Mutating a minibinder against a DUF305 domain-containing protein

A histidine flanked by methionines sits midway along a largely helical site on the target, a DUF305 domain-containing protein from Pseudomonadota. An 89-residue minibinder lays its first helix across it. Every structure and binding outcome here comes from computation rather than experiment.

Target sequence: MQKTPNAAPHSHEASTTSSLGNSEASEAYRRVNERMHKDMMTDATGDADVDFMRGMIPHHQGAIDMAKVALQYGKDPIVRALAEDVIRAQEGEITMMQEWLDARVS

Starting binder sequence: SNNMSPEEYFYYFMVDMYAWDAYMAARYGYGELARMALERAEDSYKQFVEEFGPDDPAVKEAREAAEAIVKKTEKELEKVDAKEKKKKS

Predicted complex (target, then binder):
Amino acid sequence: MQKTPNAAPHSHEASTTSSLGNSEASEAYRRVNERMHKDMMTDATGDADVDFMRGMIPHHQGAIDMAKVALQYGKDPIVRALAEDVIRAQEGEITMMQEWLDARVS
Amino acid sequence: SNNMSPEEYFYYFMVDMYAWDAYMAARYGYGELARMALERAEDSYKQFVEEFGPDDPAVKEAREAAEAIVKKTEKELEKVDAKEKKKKS
Repeated sequence: MQKTPNAAPHSHEASTTSSLGNSEASEAYRRVNERMHKDMMTDATGDADVDFMRGMIPHHQGAIDMAKVALQYGKDPIVRALAEDVIRAQEGEITMMQEWLDARVS
Repeated sequence: SNNMSPEEYFYYFMVDMYAWDAYMAARYGYGELARMALERAEDSYKQFVEEFGPDDPAVKEAREAAEAIVKKTEKELEKVDAKEKKKKS
């Protein structure tokens, strides 16, 4: 007889908390995804360079928004460090893209 | 169910984001950037698989969504390749 009788108290707190947090994260990610896809499919001008840069900005903003959701709900330190790096890098790239667009549309 | 952890959602959207970067680059004529973005999507997918395993539902969904975008990207790259060939002649 090799069974241990007290091996199963693990389900009452972790699963409830995880479900609630995941549901909120799911809603947040879905909203970001919907906005990102809508914005990146828009052809605005017919100038390929301008339209590319305009489409890439909402993509980068979507990545920032996803990373913020991961920081709000995520606990894995590797993922959290990645998310912080994503925010910093993508904000810098958006700035450069916006400056490029401003110079061309002047 | 839609009980993905925040970490699963982050990786899912990283794969999706790079796949759409590739499509946007190809659609607007940036063939080299499109191919680099496809590699980044693939690398992000591999990283997702390493963290959660190939049978994780979110990993499977990310693969399916990215494959659809990759097919669109390859159609656009055919146009880009034809244009580059004309440029070299």

Each variant mutates the working design, the best binder so far, and is compared with it. Mutations carry forward only when the variant takes over that role.

Binder Phe10 rests among target Ala67, Ala70, Val79, Leu82 and Ala83, while Trp20 hydrogen-bonds to target His37. Will tyrosine in place of each let the binder engage more strongly?

Result: No, less strongly by prediction, with no reliable pose. A hydroxyl may suit Phe10's nonpolar pocket poorly, though either mutation could be responsible.

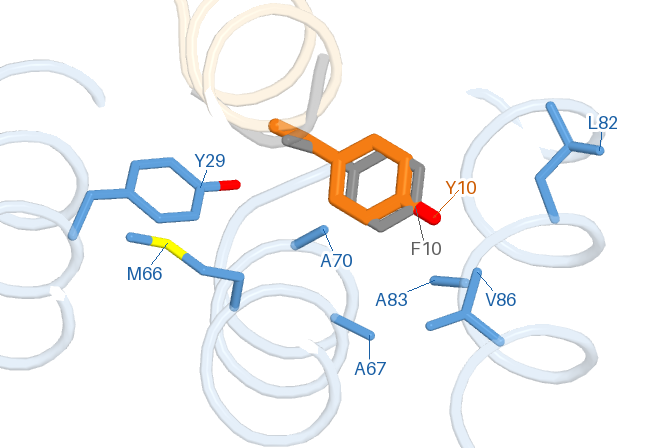
Tyrosine (orange) in place of Phe10 (gray), with target residues including Ala67, Ala70 and Leu82 in blue. In every panel, a dashed line is a polar contact in that particular model; some don't hold up in repeat predictions, and the text doesn't count them.

Binder Met17 lies against target His59. With glutamate in place of Met17 and methionine in place of pocket-filling Phe10, is binding stronger or weaker?

Result: Weaker, as modelled, and the placement is uncertain. Losing the ring may leave the pocket poorly filled.

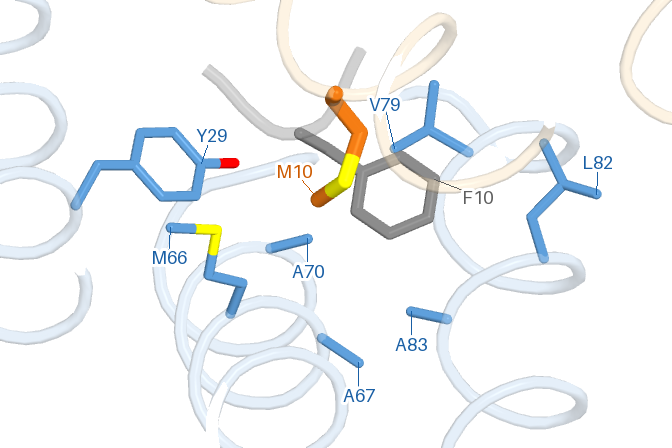
Methionine in place of Phe10, with target Ala70, Val79 and Leu82.

Binder Pro6 touches target Tyr73 and Gly74; Tyr30 hydrogen-bonds to target Asp49 and leans on Phe52. Are aspartate in place of Pro6 and phenylalanine in place of Tyr30 likely to strengthen binding?

Result: No, they are predicted to weaken it, and no convincing complex emerges. Phenylalanine lacks the hydrogen-bonding hydroxyl, which may contribute.

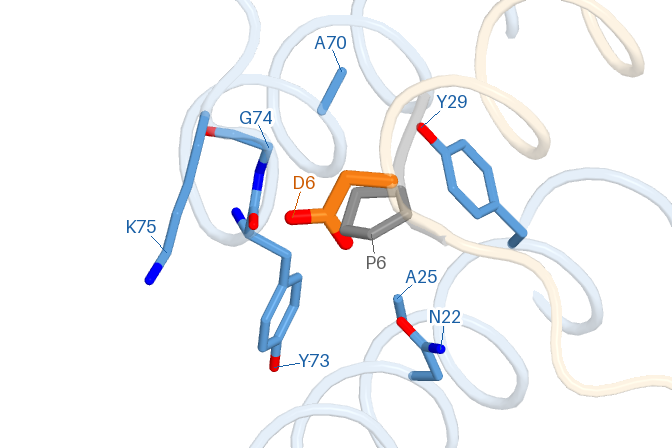
Aspartate in place of Pro6, overlaid on the earlier pose, with target Tyr29 and Tyr73.

Binder Phe13 touches target Met66, while Asn2 has no lasting partner. Does isoleucine in place of each improve recognition?

Result: No, computed recognition worsens. Without a dependable pose, the cause stays open.

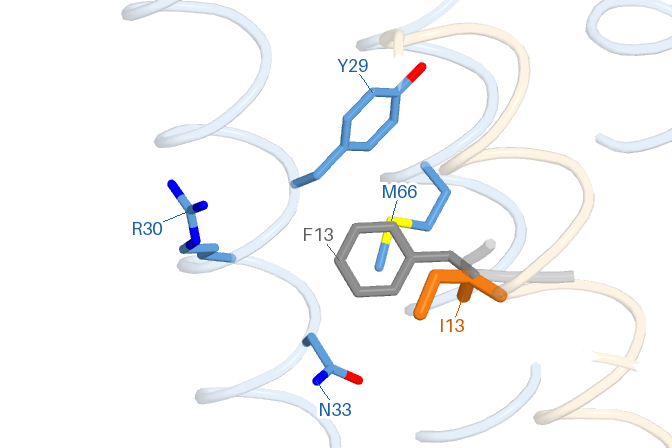
Isoleucine in place of Phe13, with target Tyr29 and Met66.

Binder Glu7 hydrogen-bonds to the target backbone at Lys75 and Asp76; Arg27 makes no consistent contact. With aspartate in place of Glu7 and glutamate in place of Arg27, would binding get stronger?

Result: Yes, it is predicted to, and this becomes the working design. Asp7 keeps the backbone bonds as the binder shifts, bringing Phe10 against target Met66 and Tyr11 against target Leu82. The shorter acid may seat the helix better, though neither mutation is tested alone.

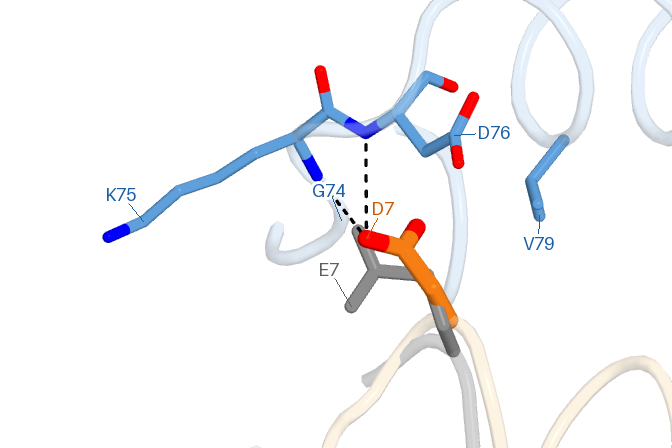
Aspartate in place of Glu7, with target Lys75 and Asp76.

Binder Asp7 holds that target loop, and Asp21 hydrogen-bonds to target His59. Will valine in place of Asp7 and alanine in place of Asp21 give stronger engagement?

Result: No, predicted engagement is far weaker, with no settled pose. Neither new side chain can hydrogen-bond, a plausible cause.

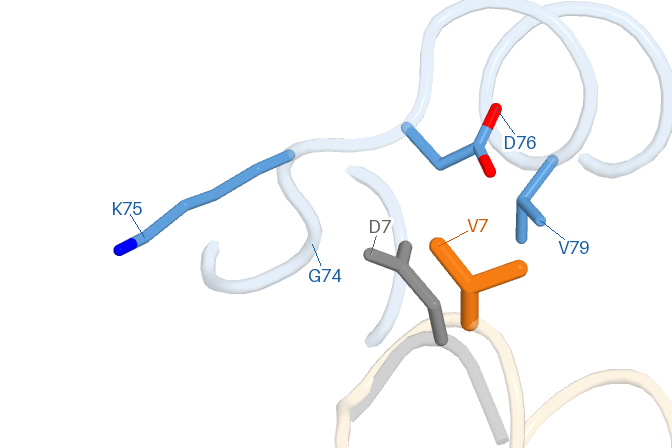
Valine in place of Asp7, overlaid on the earlier pose, with target Lys75 and Asp76.

Binder Tyr9 touches target Tyr29 and Met66; the binder's Glu27 and Ala68 lack steady partners. With glutamate in place of Tyr9, arginine in place of Glu27 and lysine in place of Ala68, is binding stronger or weaker?

Result: Weaker, by computation. Glu9 hydrogen-bonds to target Ser26, but the binder moves, parting Tyr11 from target Leu82 and breaking binder Arg40's salt bridge to target Glu93. These losses may outweigh the gain.

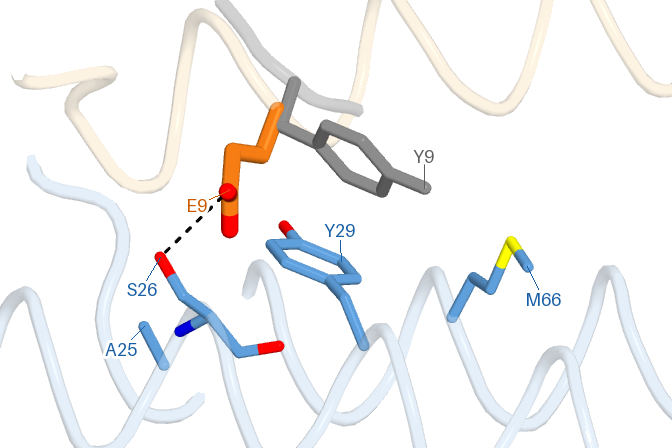
Glutamate in place of Tyr9, with target Ser26 and Tyr29.

Binder Phe10 occupies its pocket and Tyr30 bonds to target Asp49. Are tyrosine in place of Phe10 and lysine in place of Tyr30 likely to strengthen binding?

Result: No, weakening is expected. Lys30 forms a salt bridge with target Asp49 but leaves Phe52, and Tyr10 loses target Val79, Leu82, Ala83 and Val86. The charge pair apparently cannot repay the lost packing.

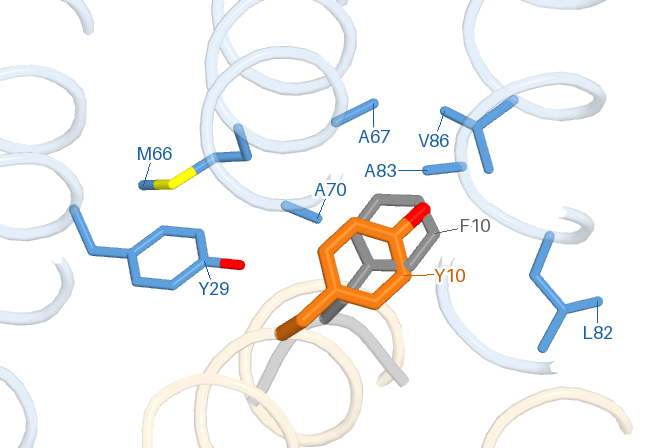
Tyrosine in place of Phe10, with target Tyr29, Met66 and Leu82.

Binder Phe13 touches target Met36, Ala63 and Met66, Tyr28 meets target Asp51 and Phe52, and binder Glu51 sits near like-charged target Asp76. Do leucine in place of Phe13, tryptophan in place of Tyr28 and glutamine in place of Glu51 improve recognition?

Result: No, modelled recognition worsens sharply. Tryptophan may be too bulky, but there is no trustworthy pose to check.

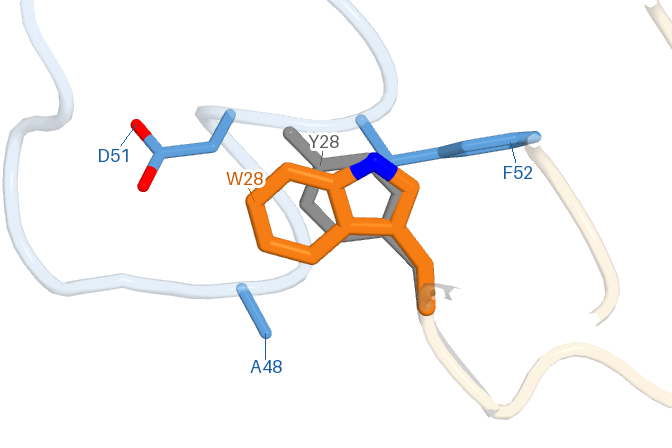
Tryptophan in place of Tyr28, overlaid on the earlier pose, with target Ala48, Asp51 and Phe52.

Binder Tyr9 still rests on target Tyr29 and Met66, while binder Asp56 has no regular contact. With glutamine in place of Tyr9 and histidine in place of Asp56, would binding get stronger?

Result: Yes, far stronger by prediction, giving a new working design. Gln9 hydrogen-bonds to target Ser26 and touches Leu20 and Tyr29; His56 finds no steady partner. Glutamate also reaches Ser26, so a neutral amide may matter beyond the bond itself, although accompanying mutations blur the comparison.

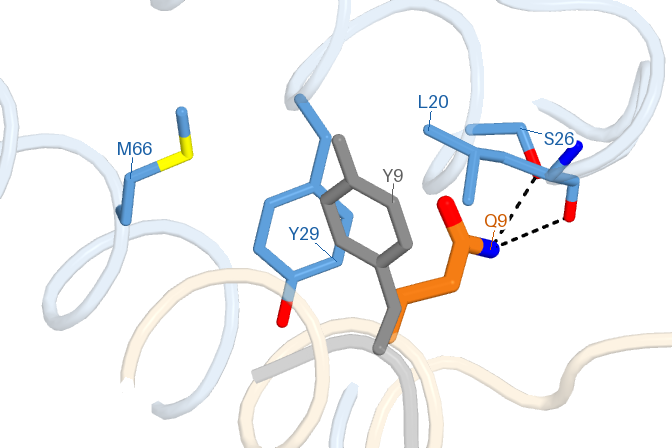
Glutamine in place of Tyr9, with target Leu20, Ser26 and Tyr29.

Binder Tyr12 grazes target Leu20, and Glu51 remains near target Asp76. Will methionine in place of Tyr12 and lysine in place of Glu51 let the binder engage more strongly?

Result: No, less strongly in the model. Lys51 gains a salt bridge to target Asp76, but binder Asp7 now meets that residue as a like charge, and Gln9 and Phe13 lose target Leu20. These disturbances may outweigh the bridge.

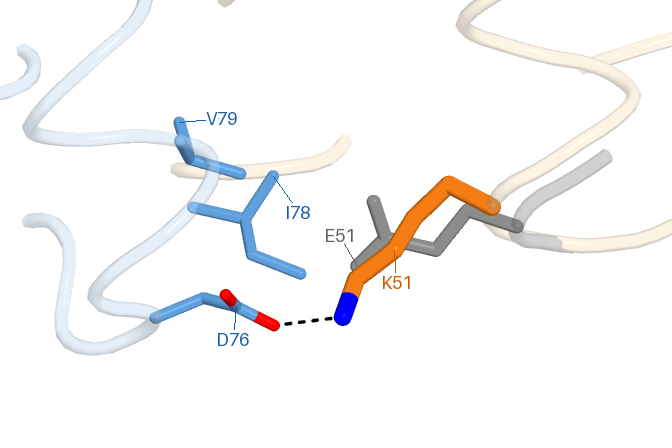
Lysine in place of Glu51, with target Asp76 and Ile78.

Binder Asp7 grips the loop around target Asp76, with Glu51 nearby. With tyrosine in place of Asp7 and histidine in place of Glu51, is binding stronger or weaker?

Result: Much weaker, as predicted by the model, with no clear placement. A bulky ring probably cannot reproduce the acid's backbone bonds.

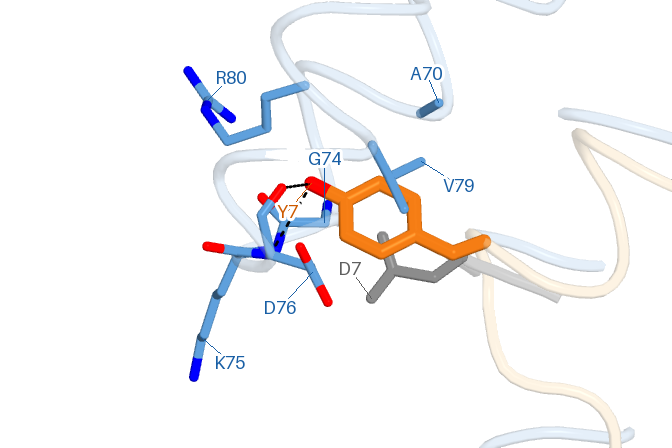
Tyrosine in place of Asp7, with target Gly74, Lys75 and Asp76.

Binder Phe13 now touches target Leu20, Tyr29, Asn33 and Met66; Tyr30 retains target Asp49 and Phe52. Are glycine in place of Phe13 and lysine in place of Tyr30 likely to strengthen binding?

Result: No, a large loss is predicted, and the pose is unresolved. Removing both rings may cost too much packing.

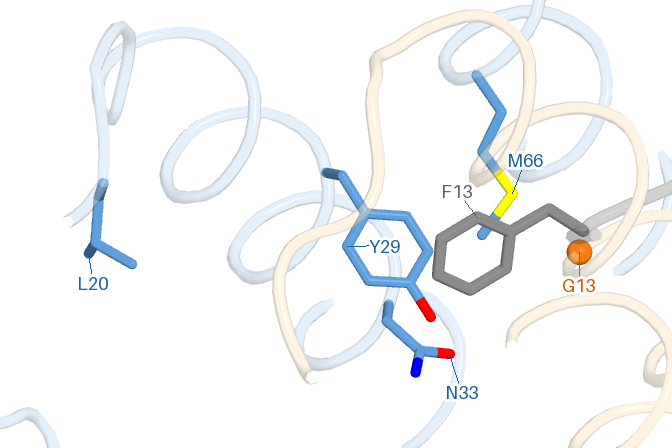
Glycine in place of Phe13, with target Leu20, Tyr29 and Met66.

Binder Met24 nestles against target Met40, Gly55 and Met56, and Tyr28 covers target Ala48, Asp51 and Phe52. Do alanine in place of Met24 and glutamine in place of Tyr28 improve recognition?

Result: No, computed recognition is far worse, without a credible complex. This patch probably needs their nonpolar bulk.

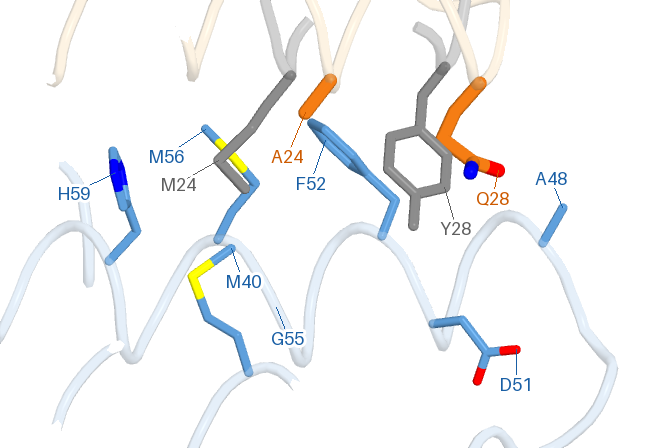
Alanine in place of Met24 and glutamine in place of Tyr28, with target Met40 and Phe52.

Binder Tyr11 touches target Val79 and Leu82; Met17 touches target Met36, His59, Gly62 and Ala63. With leucine in place of Tyr11 and asparagine in place of Met17, would binding get stronger?

Result: Yes, it is expected to, and both join the working design. Leu11 keeps target Val79, while Asn17 hydrogen-bonds to target His59, perhaps more than compensating for reduced packing.

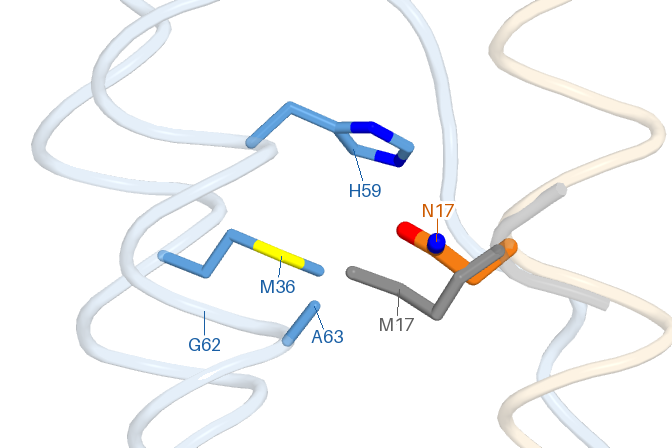
Asparagine in place of Met17, with target Met36 and His59.

Binder Phe13 touches target Ala63 and Met66, Trp20 only brushes target His59, and Asp21 hydrogen-bonds to that histidine. Will glycine in place of Phe13 and glutamate in place of both Trp20 and Asp21 give stronger engagement?

Result: Yes, predicted engagement is stronger, and all three carry forward. Glu20 hydrogen-bonds to target His37 and His59. Glu21 keeps target Met56 but loses its histidine bond and nears like-charged Glu93, while Gly13 hardly reaches target Met66. Bridging the histidines plausibly outweighs these costs, though no variant isolates it.

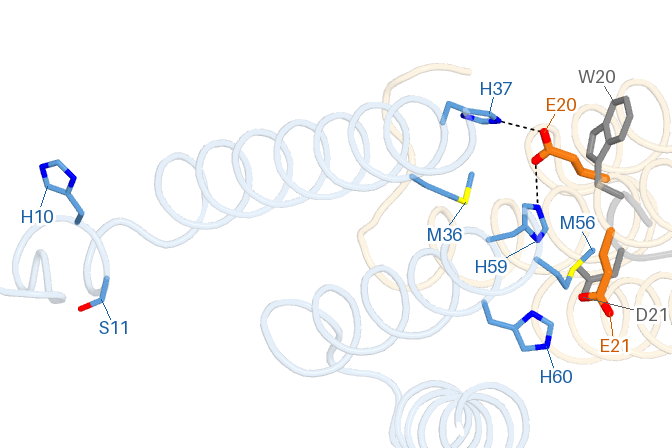
Glutamate in place of Trp20 and Asp21, with target His37, Met56 and His59.

Binder Phe10 fills its pocket, Glu20 spans the target histidines, and Tyr30 bonds to target Asp49. With isoleucine in place of Phe10, aspartate in place of Glu20 and proline in place of Tyr30, is binding stronger or weaker?

Result: Far weaker by prediction, with no reliable pose. The smaller side chains may fall short of their partners.

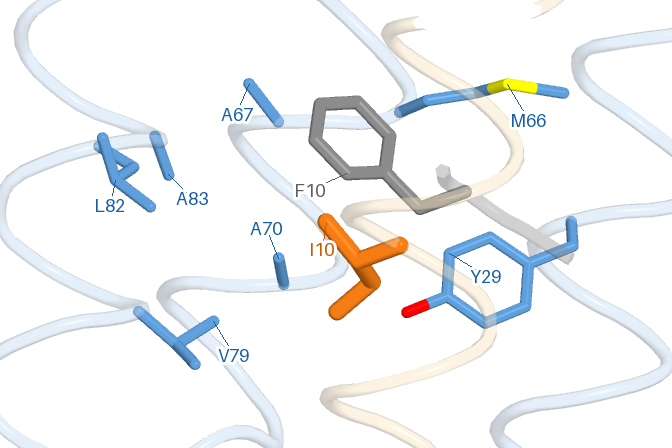
Isoleucine in place of Phe10, with target Ala70, Val79 and Leu82.

The best design overall, predicted to bind far better than the start, carries Asp7, Gln9, Leu11, Gly13, Asn17, Glu20, Glu21, Glu27 and His56.

Final binder sequence: SNNMSPDEQFLYGMVDNYAEEAYMAAEYGYGELARMALERAEDSYKQFVEEFGPDHPAVKEAREAAEAIVKKTEKELEKVDAKEKKKKS

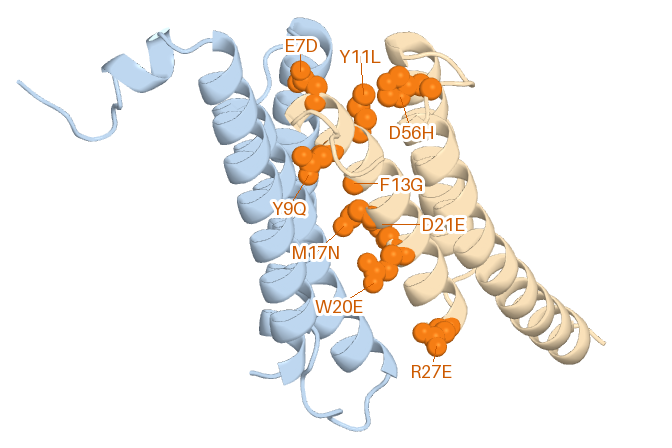
The final complex, target pale blue and binder pale orange, with side chains that differ from the start as orange spheres.

The predictions favor a helix anchored at both ends. At one end, binder Phe10 fills the nonpolar pocket, a short acid at position 7 holds the backbone of target Lys75 and Asp76, and a neutral amide at 9 meets target Ser26. At the other, binder Met24, Tyr28 and Tyr30 cover the patch around target Met40 and Phe52, with Tyr30 bonding to target Asp49. Between them, the target histidines appear to prefer polar partners such as Asn17 and Glu20, and in that setting position 13 needs no ring.

The predictions discourage replacing Phe10 or Tyr30, removing the acid at 7, or stripping bulk from 24 and 28, although each warning rests on combined mutations. They also weigh against gaining a salt bridge at the expense of existing packing.